Side-chain substitutions in a nanobody designed against AF_1072

The target was AF_1072, a small protein of the UPF0150 family from Euryarchaeota. The site combined a stretch of β-sheet with the face of a neighbouring helix.

The target sequence was: MKFAIVIEKDEDGYYVVKVPSLPGCHTQAKSLDELMERVKEAIELYLEVKKNVEDGEFIGVQVVEVKTG

The binder, a nanobody of 126 residues, started as: QVQLVESGGGLVQAGGSLRLSCAASGRLDDKIMVGWYRQAPGKQRELVAAIVGRTKLEYGDFVKGRFTISRGNAKNTVYLQMNSLSVEDTAVYYCAASRHFYIGDLDRMERFMDYWGQGTQVTVSS

The two are predicted to dock like this:
């Protein structure tokens, strides 16, 4: 089973990840290698609790620039 | 809206045991992260123990096997069994809970806790 993840780096230098198909699933680490191991654990633990996961077809990620006030 | 109330604190001699209880006004089922933090005078609040999801247990390094976190049979209760207490365990103990899962360094777990109790004092005498 495959899951898309979104990775950002926060202001403290931690890599943080969200799993869009799994609301409320958070993973953070000081390195990307560690993050990948932790996100797999988080997904596995999440699925032990919540079995009803909707998974749409993955098309891609797009960054859009907008003006904000 | 979950309100958390701790109980079971008090005065205990070194080497003794206490069991702390946390009762919630709502559900604390296995969909959320729950745990215990403590704060001694002049120190930062620190993680004692947490349950992440259904089965993942986390403990602060200072616990060294002396404490056990568990969920109660009622879906709104969490316990902390504290054994082999020492004077360094003197602190206010707080129950905390979150609607989110967090996997990461334990010192960053606190920022994901949404709900906090008022705390219960534990005092260990020599």
């Amino acid at each position: 089973m495959k899951f898309a993840i979104v990775i950002e780096k926060d202001e403290d230098g931690y890599y943080v990840v969200k799993v869009p198909s799994l609301p409320g699933c958070h993973t953070q680490a000081k390195s990307l290698d560690e993050l990948m191991e932790r996100v797999k654990e988080a997904i596995e633990l999440y699925l032990e609790v919540k079995k009803n996961v909707e998974d749409g077809e993955f098309i891609g990620v797009q960054v859009v620039e907008v003006k904000t006030g | 809206q979950v309100q958390l109330v701790e109980s079971g604190g008090g005065l205990v001699q070194a080497g003794g045991s206490l069991r702390l209880s946390c009762a919630a006004s709502g559900r604390l089922d296995d969909k959320i992260m729950v745990g215990w933090y403590r704060q001694a005078p002049g120190k930062q609040r620190e993680l004692v123990a947490a349950i992440v999801g259904r089965t993942k247990l986390e403990y602060g390094d200072f616990v060294k096997g002396r404490f056990t976190i568990s969920r109660g049979n009622a879906k709104n209760t969490v316990y902390l069994q504290m054994n082999s207490l020492s004077v360094e365990d003197t602190a206010v103990y707080y129950c905390a809970a979150s609607r989110h899962f967090y996997i990461g360094d334990l010192d960053r777990m606190e920022r994901f806790m949404d709900y906090w109790g008022q705390g219960t004092q534990v005092t260990v005498s020599s």

Residues were numbered sequentially along each chain, without an antibody numbering scheme. Every structure and every effect on binding came from a computational prediction, and none was measured.

In the starting model, binder residues F101 and I103 in CDR3 formed backbone hydrogen bonds with target G24, H26 and Q28, while their side chains reached the helix. Binder H100, Y102 and F112 gathered around target H26 and Q28. Salt bridges joined binder K56 to target E41, binder D105 to target R38, and binder R108 to target D10 and D12. Each trial modified the best design so far, the incumbent, and was compared with it.

The first trial was K56R+F112Y. If these substitutions were made, binding would probably be compromised. Binder K56, in CDR2, had rested against target L45 and paired with E41, while binder F112 had covered target H26 and Q28. Both changes were conservative, yet the variant could not be placed reliably on the target. The trial did not separate their effects, and the starting design stayed.

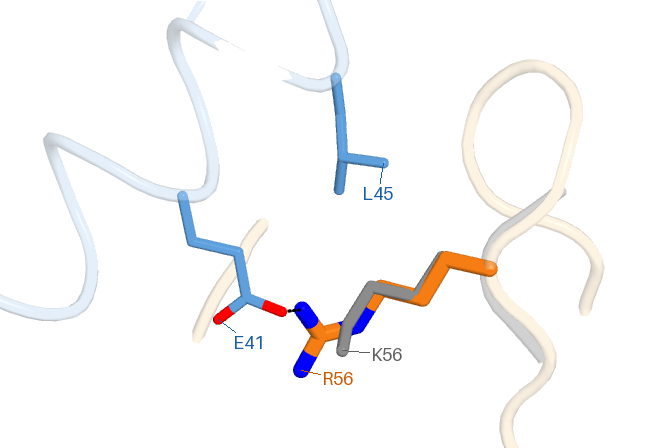
K56R is shown near target E41 and L45, with the old side chain in gray, the new one in orange and target residues in blue. Dashes in these pictures mark polar contacts in a single prediction; some don't hold up in repeat predictions, and the text doesn't count them.

The binder bearing I32L, in CDR1, outperformed the incumbent in the prediction. Isoleucine had made no consistent contact, whereas leucine settled against target Y46, V49 and K50 at the end of the helix. The two are isomers, so moving the branch point away from the backbone probably let the same hydrophobic bulk fit this patch. I32L was carried forward.

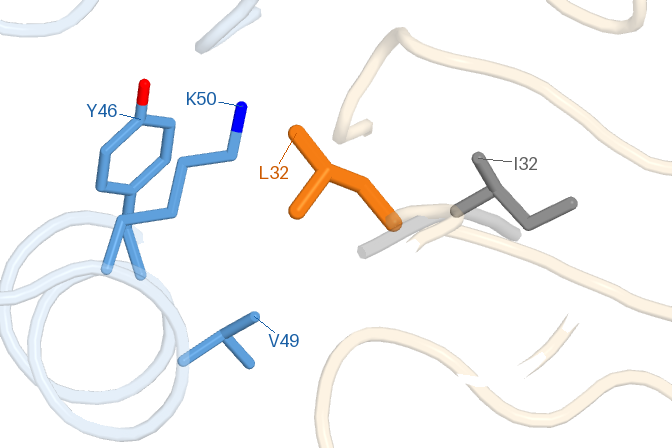
I32L is shown with target Y46, V49 and K50.

The Y102A variant looked, in the model, like a far worse binder than the incumbent. The CDR3 tyrosine had lain across target H26 and Q28, and with alanine no dependable binding arrangement emerged. A methyl group presumably could not cover the strand as the ring had. The tyrosine was kept.

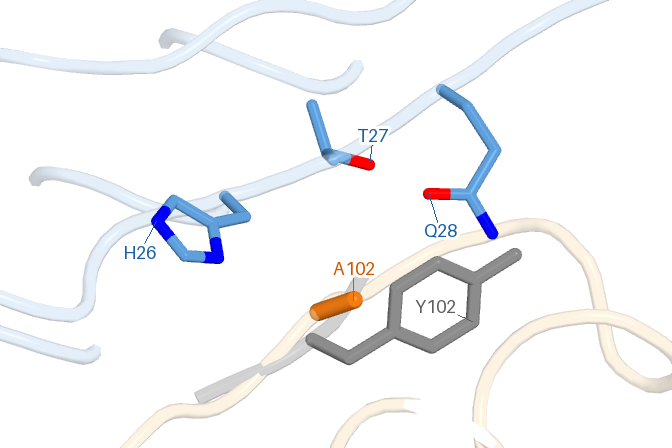
Y102A is shown with target H26, T27 and Q28.

The affinity of Y102T+F112Q was estimated to be far lower than the incumbent's. Two aromatic rings that had rested on target H26 and Q28 gave way to smaller, polar side chains, and the binder's position became uncertain. Loss of broad packing surfaces was a plausible cause, though neither substitution could be assigned its share. Both were dropped.

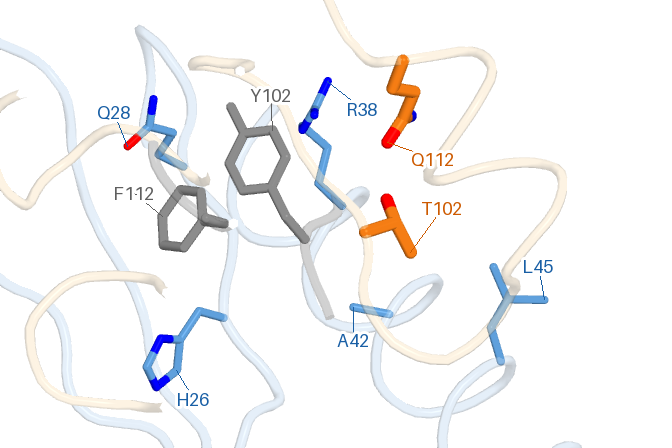
Y102T+F112Q is shown with target H26, Q28, R38, A42 and L45.

R54M, in the binder's CDR2, was predicted to leave binding about as it was. Arginine had only grazed target E48 and V49, and methionine lay more fully against both. The closer contact brought no evident benefit, perhaps because it came at the price of a positive charge near a glutamate. The incumbent kept R54.

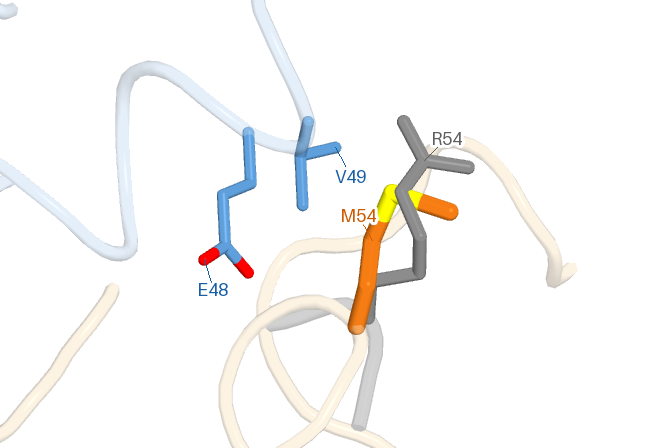
R54M is shown with target E48 and V49.

The D105Q variant was compared with the incumbent, and its predicted binding was judged far worse. This CDR3 aspartate had formed a hydrogen bond with target Y14 and a salt bridge with R38, although it also sat near the negatively charged E34. With the longer, neutral glutamine, the model found no trustworthy placement. The favorable pairings apparently outweighed any repulsion, and the aspartate stayed.

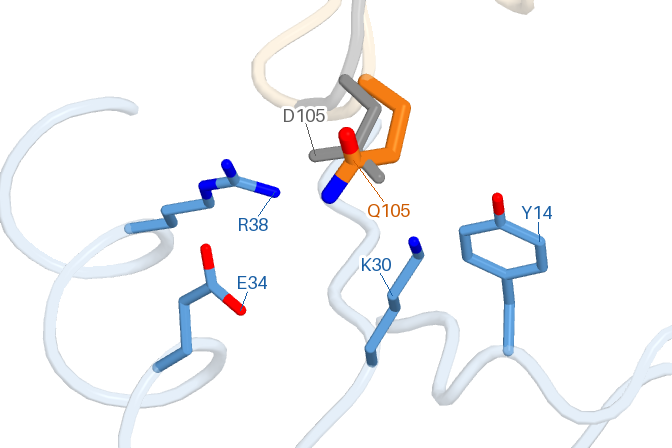
D105Q is shown with target Y14, K30, E34 and R38.

If H100Y were made in CDR3, binding would probably be weakened. The binder's histidine had both touched target H26 and hydrogen-bonded to it. Tyrosine kept the contact without the bond, and binder Y102 lost its own contact with H26. The larger ring may have fitted poorly among the residues sharing that side chain, and it was not adopted.

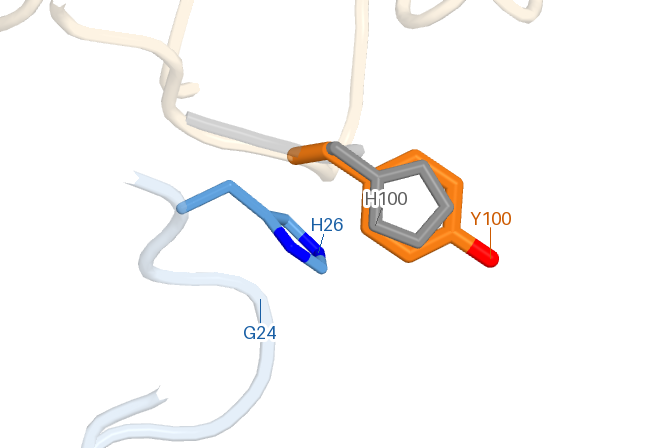
H100Y is shown with target G24 and H26.

The binder bearing Y102H was predicted to underperform the incumbent by a wide margin. Where tyrosine had covered target H26 and Q28, histidine gave no reliable model of the complex. Taken with the alanine result, this suggested that the position needed more than simply a ring, possibly tyrosine's size or its less polar face. Y102 remained.

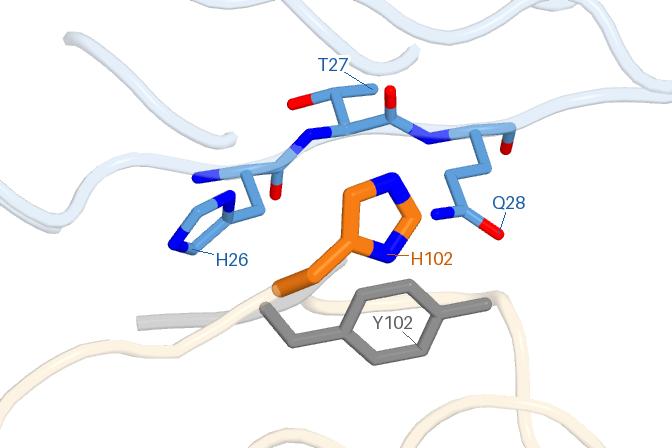
Y102H is shown with target H26, T27 and Q28, with the variant laid onto the earlier design's pose.

The R99D+H100Q variant looked like a better binder than the incumbent in the calculation. Position 99 of CDR3 had no persistent target contact as either arginine or aspartate. At position 100, glutamine touched target H26 and hydrogen-bonded to it, just as histidine had. The contacts therefore did not explain the gain, and this trial alone could not credit either change. Both joined I32L in the incumbent.

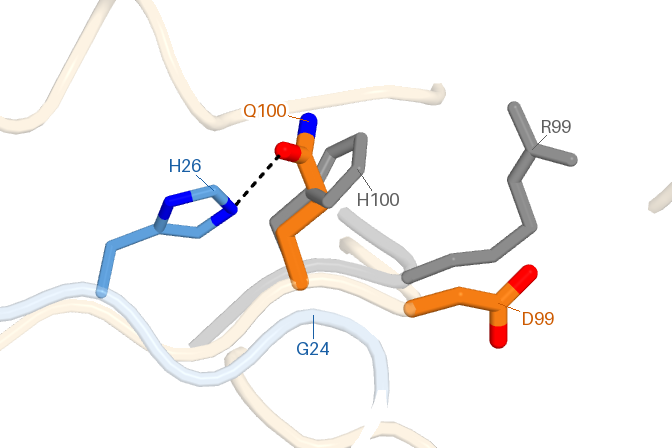
R99D+H100Q is shown with target G24 and H26.

The L32T variant's affinity was estimated to be lower than the incumbent's. Leucine had nestled against target Y46, V49 and K50, but threonine lost Y46 and only brushed the other two. Threonine branches next to the backbone, like the original isoleucine, and is also smaller and more polar. Both comparisons suggested that this patch rewarded leucine's hydrophobic reach, and L32 was retained.

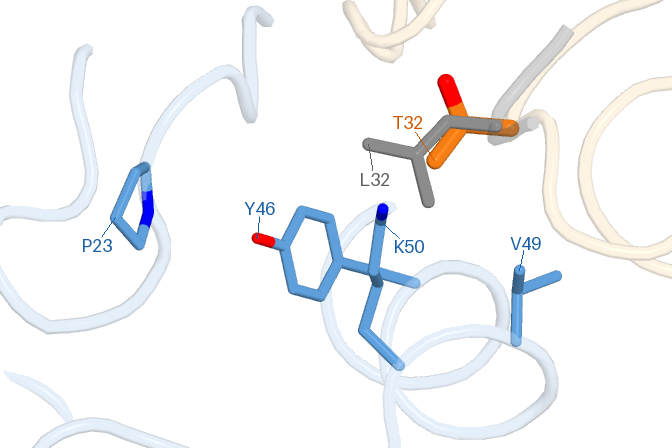
L32T is shown with target P23, Y46, V49 and K50.

R108Y, in the binder's CDR3, weakened the predicted binding. In the incumbent, arginine formed a salt bridge with target D10, lay against Y14 and hydrogen-bonded to Q28. Tyrosine touched Y14 and Q28 but made neither polar interaction, and binder D105 lost its salt bridge to target R38. New backbone hydrogen bonds from binder R54 and T55 to target E48 apparently could not make up for the missing charge pairs. The arginine stayed.

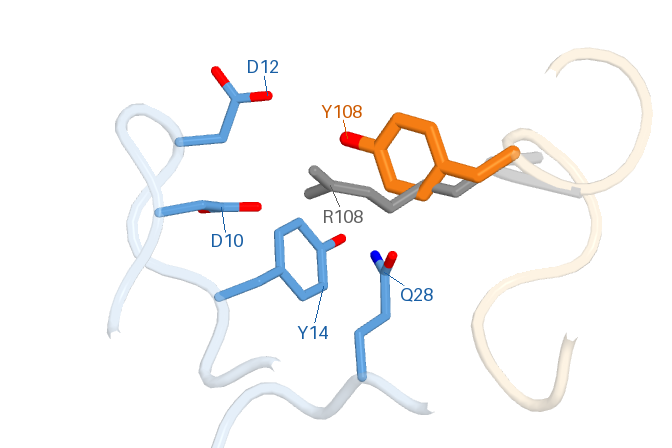
R108Y is shown with target D10, D12, Y14 and Q28.

The F112G variant was assessed against the incumbent, and its computed binding was worse. Glycine gave up the ring's contacts with target H26 and Q28, and binder I103 lost its backbone hydrogen bonds to those same residues, although CDR2 again gained contacts with target E48. The phenylalanine may thus have helped hold CDR3 against the strand. It was kept.

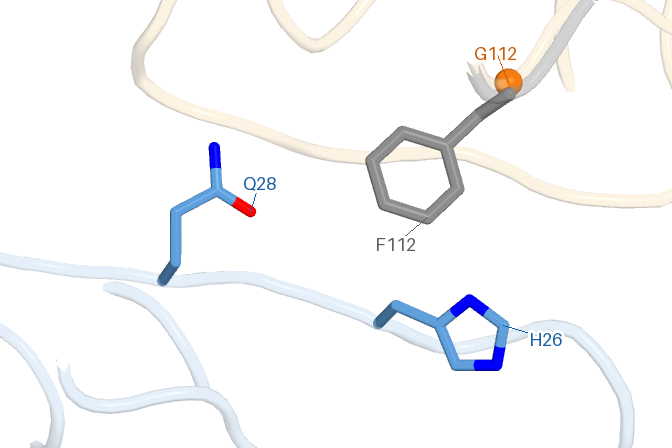
F112G is shown with target H26 and Q28.

If R54K were made, binding would probably be little affected. Arginine now hydrogen-bonded to the backbone of target E48 and sat near the like-charged K51, whereas lysine simply rested against E48. Together with the methionine result, this suggested that the position tolerated different long side chains, charged or not. The incumbent was unchanged.

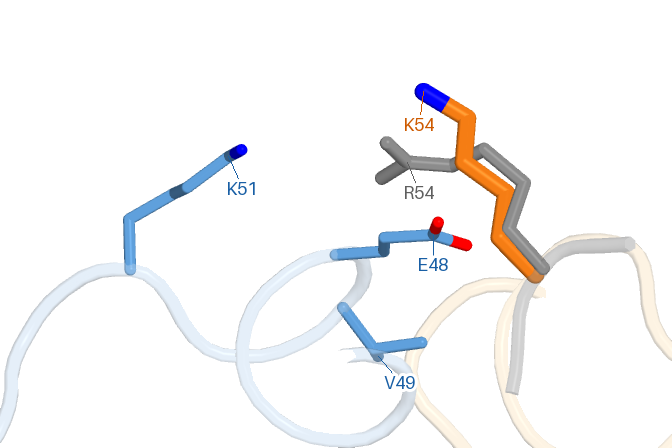
R54K is shown with target E48, V49 and K51.

The binder bearing F112Y alone underperformed the incumbent in the model. Tyrosine still lay against target H26 but no longer against Q28, which gained a hydrogen bond with binder Y102. The added hydroxyl may have shifted how the two rings shared the strand, and F112 stayed. The result made F112Y a plausible contributor in the first trial, while leaving the effect of K56R unknown.

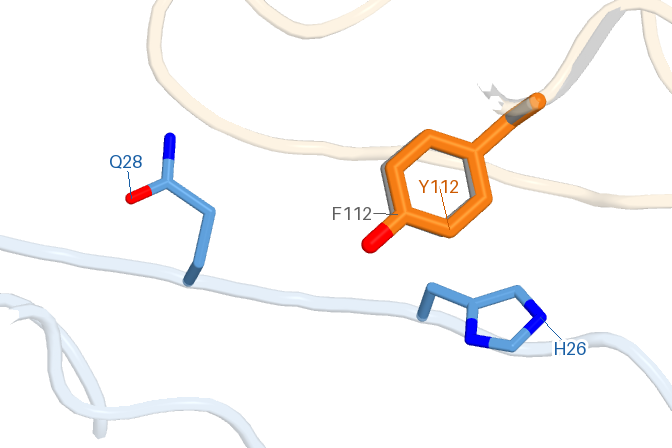
F112Y is shown with target H26 and Q28.

The D105N variant looked like a far worse binder than the incumbent in the prediction. Asparagine has nearly the shape of aspartate but no charge. The salt bridge to target R38 became an ordinary hydrogen bond, and the bond to target Y14 disappeared. Since both neutral amides had fared badly, the negative charge itself probably mattered, and D105 was retained.

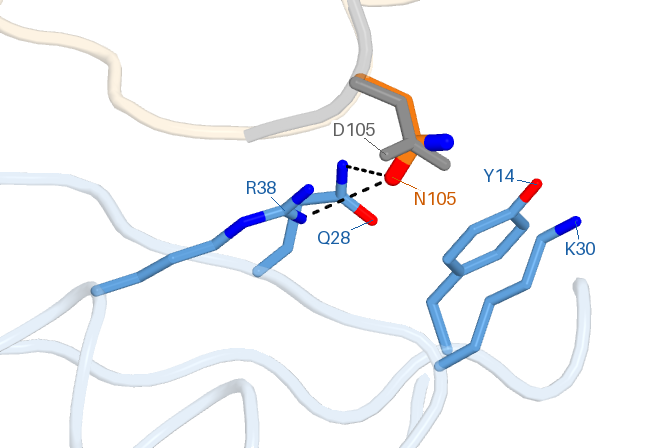
D105N is shown with target Y14, Q28, K30 and R38.

The affinity of F112T was estimated to fall below the incumbent's. Threonine made no lasting contact where the ring had covered target H26 and Q28. Binder I103 also lost its backbone bond to target Q28 and its contact with R38, while CDR2 gained contacts with target E48. As with glycine, a small residue seemed to loosen the neighbouring part of CDR3, and the variant was set aside.

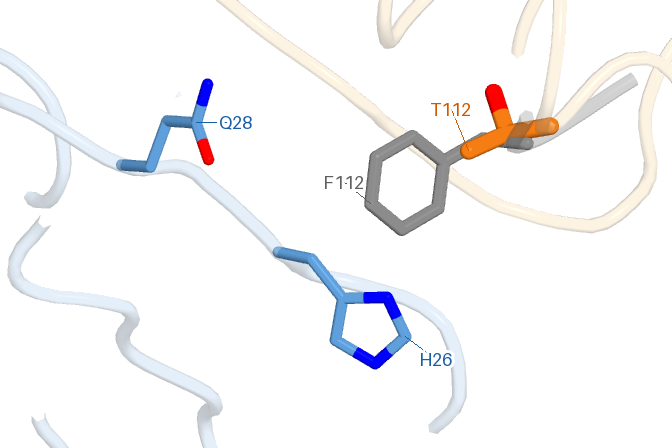
F112T is shown with target H26 and Q28.

Q100H in the binder was predicted to weaken binding greatly. It restored the original histidine while leaving D99 in place. Here histidine touched target H26 but lacked the hydrogen bond that glutamine made, as tyrosine had earlier. This isolated glutamine as important in the incumbent, plausibly through that bond. Histidine had managed the bond alongside binder R99, however, so its fit seemed to depend on its neighbour. Q100 stayed.

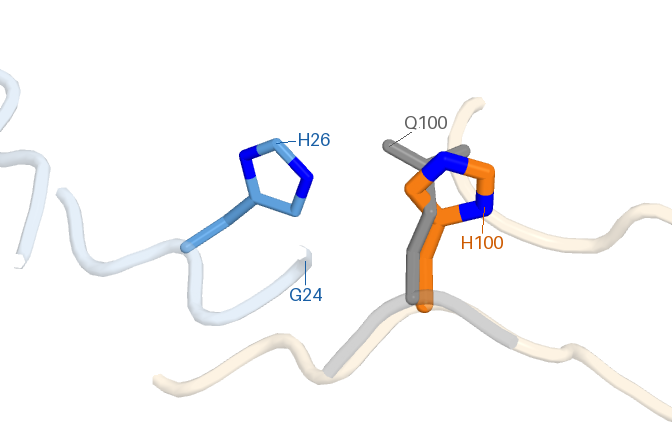
Q100H is shown with target G24 and H26.

The F101L variant was compared with the incumbent, and its predicted binding was judged far better. Leucine preserved this CDR3 position's backbone hydrogen bonds to target G24 and H26 and its packing against A42, L45 and Y46, giving up only C25. Binder R54 and T55 gained backbone hydrogen bonds to target E48, and binder R54 and D105 no longer sat close to the like charges of target K51 and E34, respectively. The smaller side chain may have let the binder seat more comfortably. Those secondary changes had also appeared in poorer variants, so they could not explain the gain alone. F101L was carried forward.

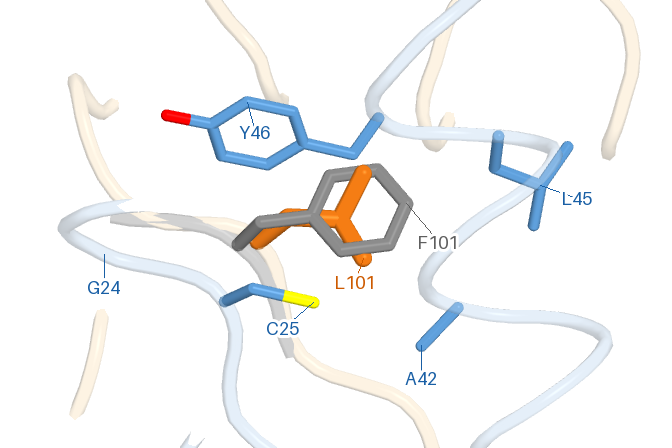
F101L is shown with target G24, C25, A42, L45 and Y46.

The best design overall was I32L+R99D+H100Q+F101L. It was predicted to bind far better than the start, and its interface was modelled with confidence.

Its sequence was: QVQLVESGGGLVQAGGSLRLSCAASGRLDDKLMVGWYRQAPGKQRELVAAIVGRTKLEYGDFVKGRFTISRGNAKNTVYLQMNSLSVEDTAVYYCAASDQLYIGDLDRMERFMDYWGQGTQVTVSS

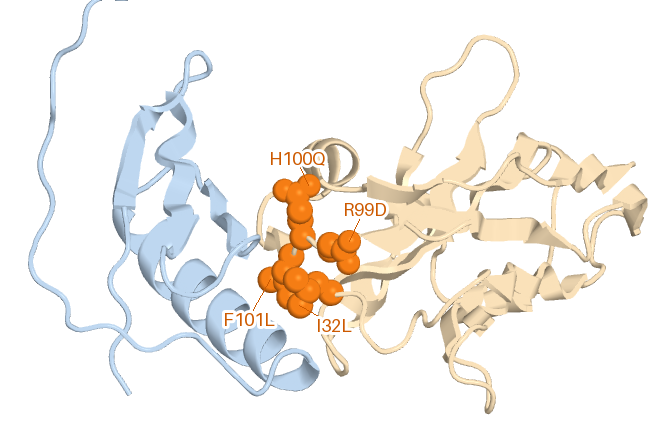
The whole final complex is shown with the target in pale blue, the binder in pale orange and the side chains that differ from the start as orange spheres.

Against this target, the predictions favored a CDR3 whose backbone paired with target G24, H26 and Q28 through binder positions 101 and 103, with hydrophobic side chains facing the helix. Leucine was preferred to phenylalanine at 101, and another leucine at binder position 32 reached the end of the helix. Around target H26 and Q28, they favored a hydrogen-bonding glutamine at binder position 100, tested alongside D99, with tyrosine at 102 and phenylalanine at 112. They also favored complementary charges, with binder D105 facing target R38 and binder R108 facing target D10 and D12. Binder K56 kept its salt bridge to target E41 but was never varied alone, while binder position 54 accepted arginine, lysine or methionine.

The changes to avoid in the binder, on these predictions, were neutralizing D105, replacing Y102 with something smaller, putting histidine or tyrosine at 100, shrinking F112 or adding a hydroxyl to it, trading R108 for tyrosine, and placing a β-branched residue at 32.